# Substitutions in a minibinder against bacterial acylphosphatase

The target is a bacterial acylphosphatase: MKQSSRERLVADVHGRVQGVGFRVYVHDVAQALGISGSVKNCRDGSVRVEAEGPRDLLDRLLLALRAGPPAARVERVTEAWSEARGVERFTILPM

The starting binder is: MSEREREREAERLRELKKLILKVMKRADEDETEDLELFLDFLDDQADAGIYPDGDPREALKKIKKAVKKNRKKFPKKYAKDFEKMLKIA

Modelled complex:
């Protein structure tokens, strides 16, 4: 099992992604996968996801981000990777 | 819609957002998860109306409709908060 090392993903989701339930969608996916971190709406209209966990689970989260909830139209997802900082919960943050 | 009207409606959304976040903090303290998720939905609508290409009139309509439809599902201690949201929206 590849669960001994945890990574950190920072993803920015661009497109028609606010006002479509994206934050709750990400929260639910993260909870199901056991991923910690946060999600928030950004002033430029994007959604920022910060997530920590095993790489294989973070890759599954990325697939979910590219799909988005039904009302979203995801045009682009950026990725930045680093080592986990030890965040324990997944939290929806205000802008 | 005129630029002045759009800005007035965006300002109403900013006022609504402040109230939504204040109630959300209380709902978190009361461990009322269903209310927190509902308030997150309202906050998401407000955000979508505020940013540069947003439609604040549409966002206000969606928030007002959602509050009217759902406010009675939640404890009466929040009734005045919802009434204030409806007056702003």

Every structure and every effect on binding described here is a computational prediction, not a measurement.

## Trial 1

What happens when D44→N turns an acid in the binder's helix 2 into an amide?

Result: The variant ranks far lower, and the start remains the reference. D44 hydrogen-bonds to target N41 and the backbone of target G19, V20 and G21, whereas the variant cannot be placed reliably. This target loop probably cradles a negative charge.

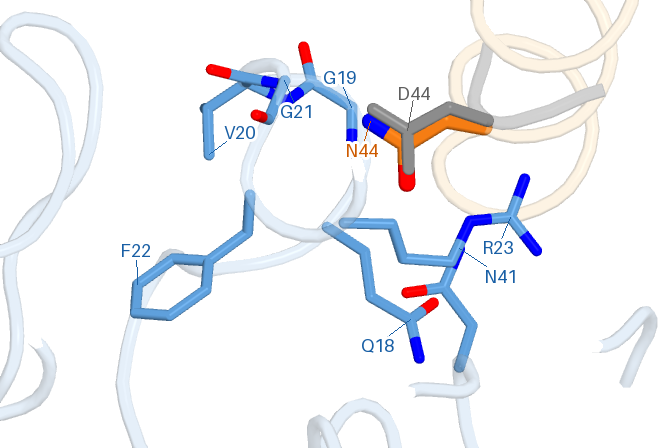
D44→N overlaid on the earlier pose, with the old side chain gray, the new one orange, and target residues Q18 to R23 and N41 blue. Each close-up shows one of several predicted models, with close polar atoms joined by dashes; the text counts only contacts that most of the models share.

## Trial 2

How does an amide fare one turn along, in D47→Q?

Result: Predicted binding is far stronger, making this the reference. D47's salt bridge to target R23 and hydrogen bond to target N41 give way to packing against target Q18 and G19. The binder shifts, bringing its M24, K25 and D28 onto target P94 in place of its L21. This new seating may outweigh the lost bonds.

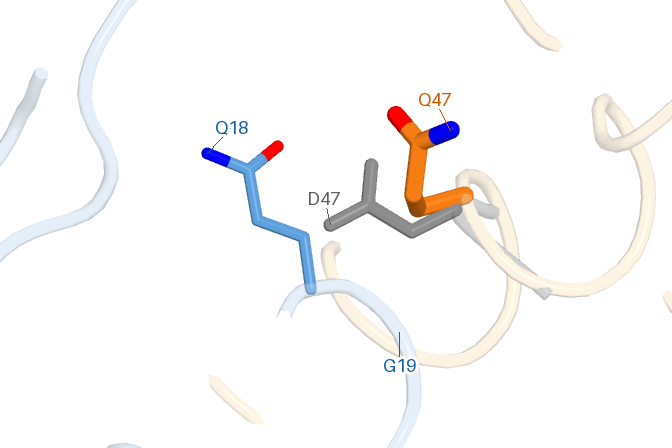
D47→Q beside target Q18 and G19, with the old binder overlaid on the new pose.

## Trial 3

What does a positive charge do here, with Q47→R?

Result: It is predicted to destabilize the complex greatly, so Q47 stays. R47 hydrogen-bonds to target Q18 but lies near target R23, which likely repels it.

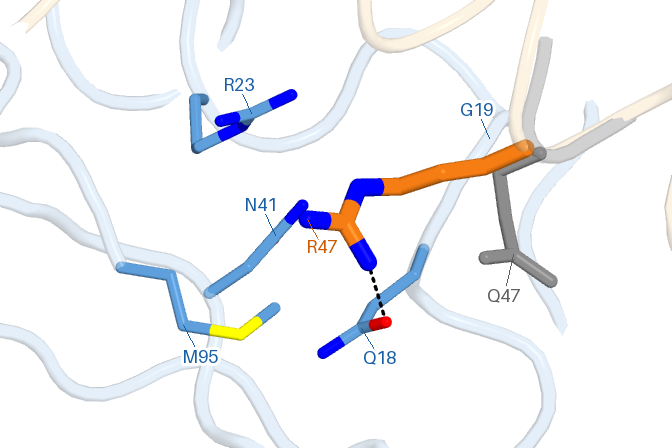
Q47→R with target Q18, G19, R23 and N41.

## Trial 4

What follows from E33→M/L37→R, early in helix 2?

Result: The pair is far inferior by the score and is dropped. Both original residues only graze the target. M33 rests on target H27, while R37 hydrogen-bonds to that histidine and pairs with target D28. Binder M24 loses target P94, but the contacts do not clearly explain the fall, and neither substitution can be singled out.

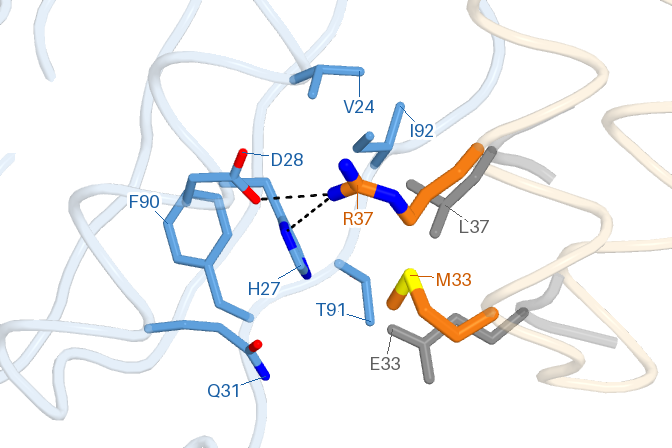
E33→M/L37→R with target H27, D28, Q31 and I92.

## Trial 5

What if helices 1 and 2 both change, through L21→K/D40→A?

Result: The rank is about the same, and the reference stands. K21 lies against target M95 but approaches the like-charged target R43. A40 gives up a salt bridge to target R23, makes a backbone hydrogen bond to it, and still touches target I92.

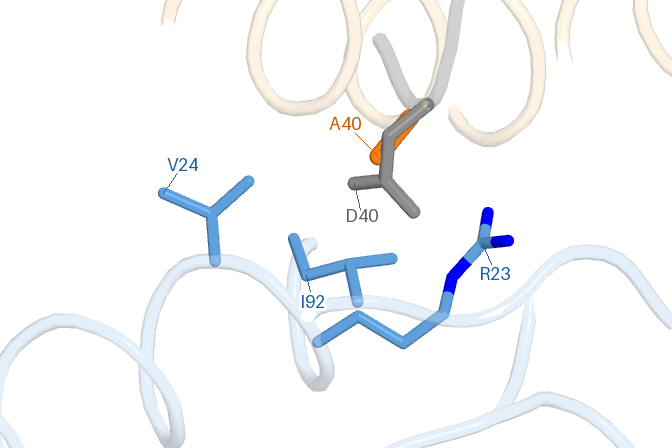
D40→A with target R23, V24 and I92.

## Trial 6

How does E36→I/Q47→E, which relocates an acid along helix 2, compare?

Result: Predicted binding hardly changes, and neither substitution is kept. I36 settles against target I92, and E47 retains the contacts with target Q18 and G19. Binder A48 gains target G19 while binder D44 loses a salt bridge to target R23, so the effects may balance.

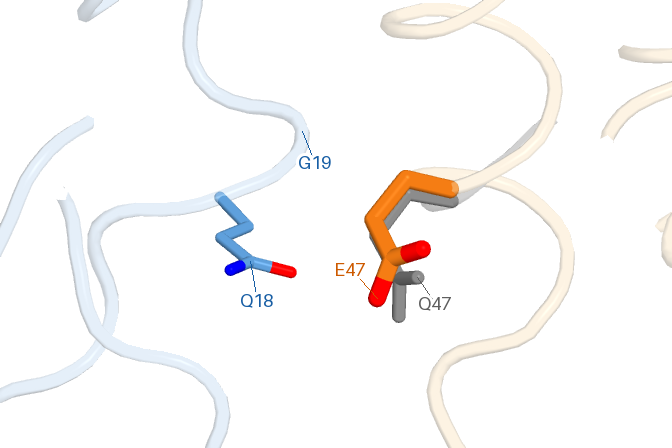
Q47→E with target Q18 and G19.

## Trial 7

What is the effect of D53→T, in the loop after helix 2?

Result: This variant is expected to be a much weaker binder, so D53 remains. The aspartate forms a salt bridge with target R16, which neutral threonine only brushes. That charge pair appears important.

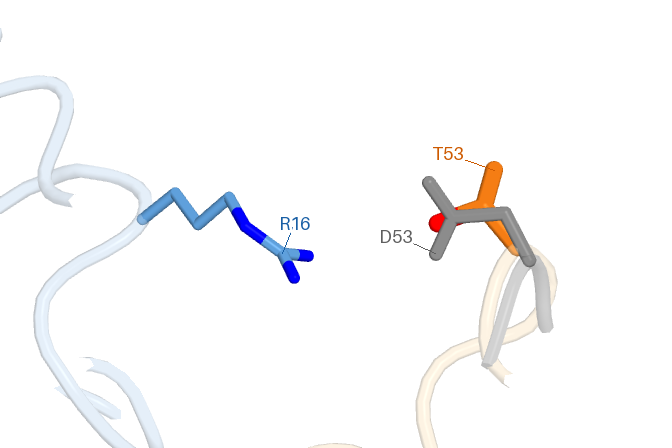
D53→T with target R16.

## Trial 8

What does D40→A do alone?

Result: It ranks higher and becomes the reference. A40 again trades the salt bridge with target R23 for a backbone hydrogen bond, and binder L37 now joins it against target I92. A small nonpolar side chain seems to suit this spot. By comparison, K21 probably cancels the benefit in trial 5.

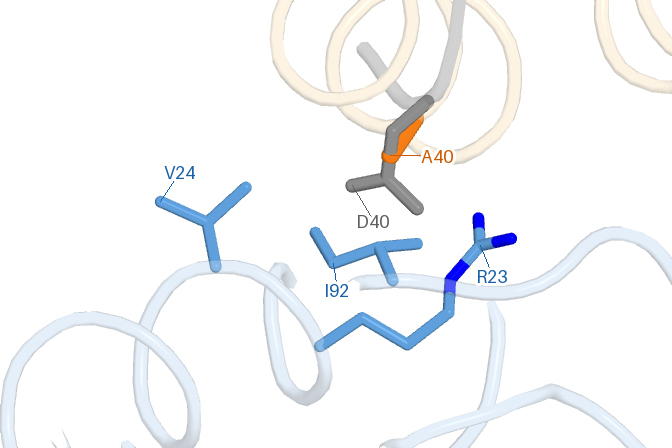
D40→A beside target R23, V24 and I92.

## Trial 9

How does a neutral polar residue fare in helix 1, with L21→N?

Result: The substitution is predicted to stabilize the complex and is carried forward. L21 has no lasting target contact in the reference. N21 rests against target M95 and hydrogen-bonds to its backbone, plausibly anchoring helix 1.

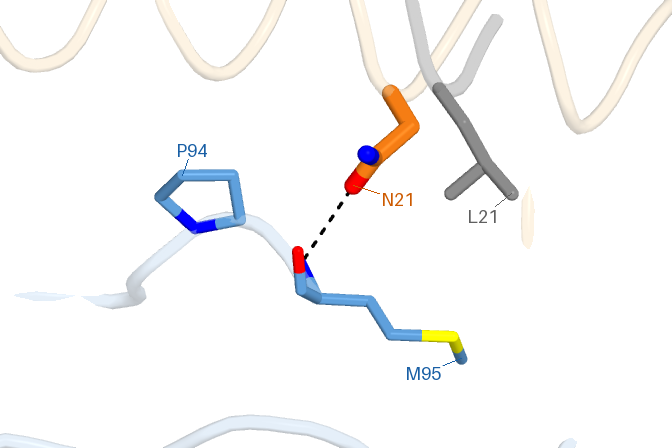
L21→N with target P94 and M95.

## Trial 10

What if D44→L puts a hydrophobic side chain in helix 2?

Result: Predicted binding is far weaker, and D44 is retained. The aspartate bonds to the backbone of target G19 and G21 and pairs with target R23. Leucine can do neither, and no reliable binding arrangement emerges. Together with trial 1, this points to a need for the carboxylate.

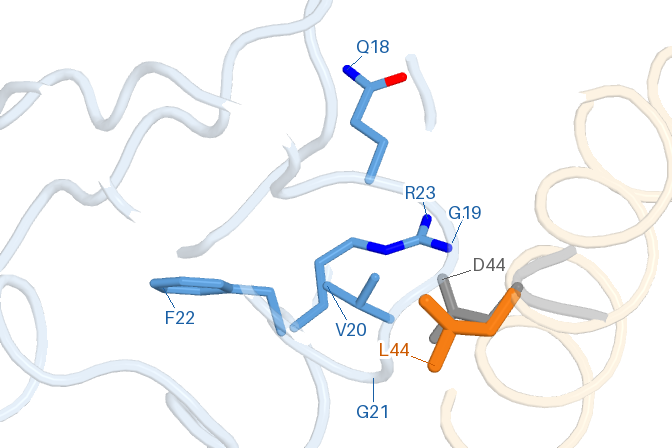
D44→L overlaid on the earlier pose, with target Q18 to R23.

## Trial 11

Where does E36→I rank by itself?

Result: It is roughly level with the reference and is not adopted. E36 only skims target T91 and I92, whereas I36 packs against the latter, with no evident benefit.

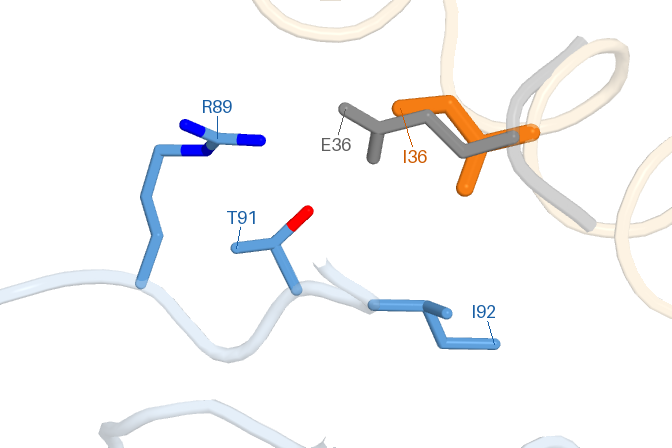
E36→I with target R89, T91 and I92.

## Trial 12

And what of the smaller branched side chain in E36→V?

Result: The rank again holds, so E36 stays. V36 also meets target I92, suggesting that extra nonpolar contact from this position adds little.

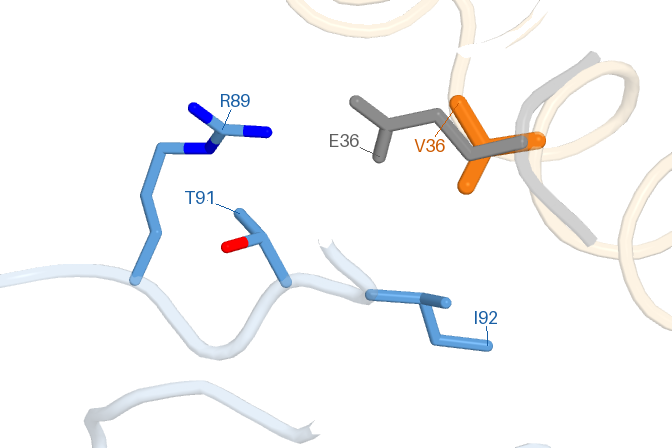
E36→V with target R89, T91 and I92.

## Trial 13

What comes of shortening an acid early in helix 2, with E33→D?

Result: Binding is expected to be similar, and the reference is unchanged. Hydrogen bonds to target H27 and Q31 are exchanged for a salt bridge to target R89.

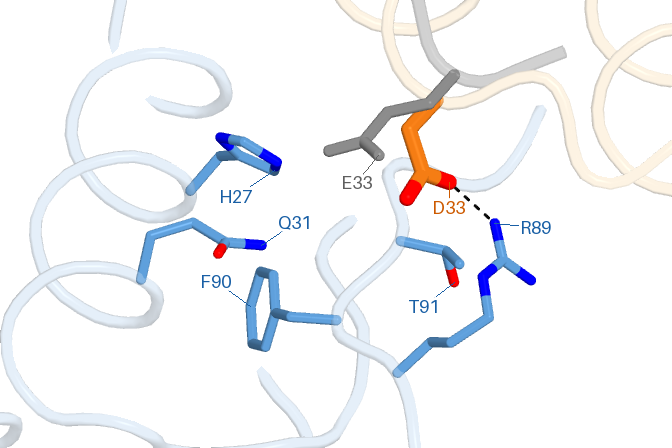
E33→D with target H27, Q31 and R89.

## Trial 14

What if E33→S removes that charge altogether?

Result: The variant is comparable by the score and is not kept. S33 has no persistent target partner, though binder E36 gains a hydrogen bond to the backbone of target I92. E33's bonds appear replaceable.

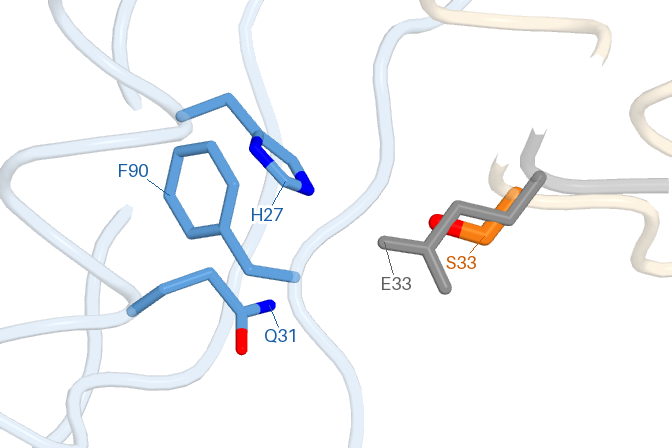
E33→S with target H27, Q31 and F90.

## Trial 15

How does D28→V/T32→D, in the binder's helix 1 and the following loop, fare?

Result: The pair is superior by the score and gives the new reference. Binder position 28 moves from target P94 to target T91 and L93, a strand surface that may suit valine. Position 32 makes no stable contact before or after. Binder E36 gains a salt bridge to target R89 and a hydrogen bond to the backbone of target I92, while binder K25 loses target P94. Neither substitution is tested alone, so the credit stays with the pair.

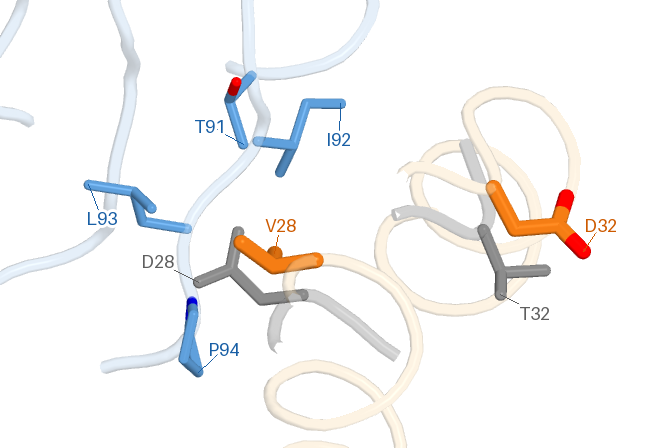
D28→V/T32→D with target T91 to P94.

## Trial 16

What does trimming a helix 2 side chain with L37→V do?

Result: Predicted binding is about equal, and L37 stays. V37 keeps target V24 and H27 but loses target I92, which binder M24 now reaches, perhaps in compensation.

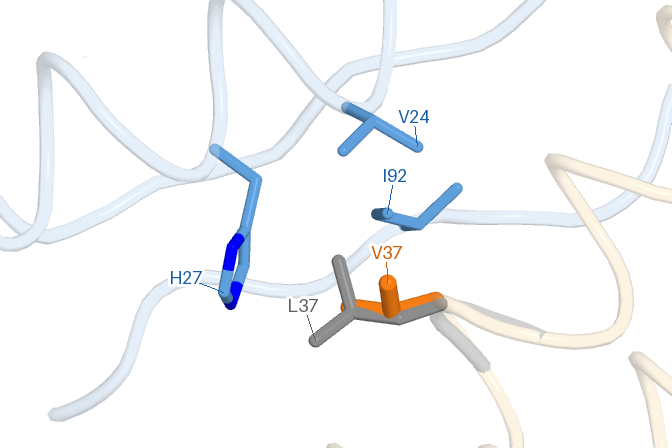
L37→V with target V24, H27 and I92.

## The best design and what the predictions favor

The best design is that of trial 15, carrying L21→N/D28→V/T32→D/D40→A/D47→Q. It ranks far higher than the start, and its interface is predicted with confidence.

Its sequence is: MSEREREREAERLRELKKLINKVMKRAVEDEDEDLELFLAFLDDQAQAGIYPDGDPREALKKIKKAVKKNRKKFPKKYAKDFEKMLKIA

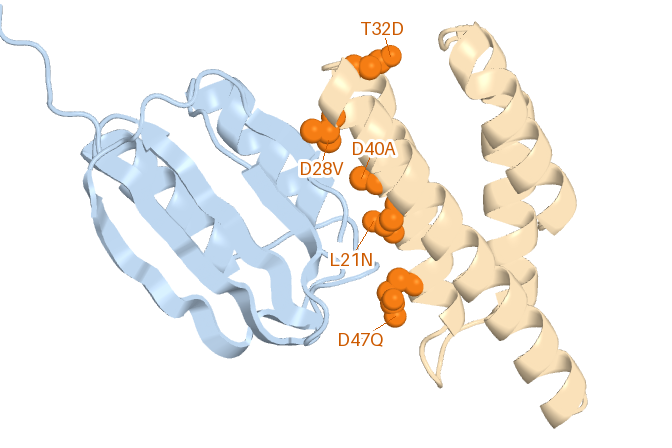
The final complex, with the target pale blue, the binder pale orange, and side chains that differ from the start as orange spheres.

Above all, the predictions favor two binder acids: D44 against the target's G19 to G21 loop and R23, and D53 against target R16. Between them, they favor glutamine at binder position 47, lying on target Q18 and G19. Glutamate there appears tolerated, though it is tried only within a pair.

Elsewhere they favor a small alanine at binder position 40, beside target I92, and an asparagine at 21 that can bond to the backbone of target M95. Binder V28, on target T91 and L93, is favored together with D32. Other binder positions are more permissive: 33 accepts glutamate, aspartate or serine, 36 accepts glutamate, isoleucine or valine, and 37 accepts leucine or valine.

The predictions argue against removing either key acid, placing arginine at 47, combining M33 with R37, and probably placing lysine at 21. A salt bridge is not always worth keeping, since the favored substitutions at 40 and 47 each give one up.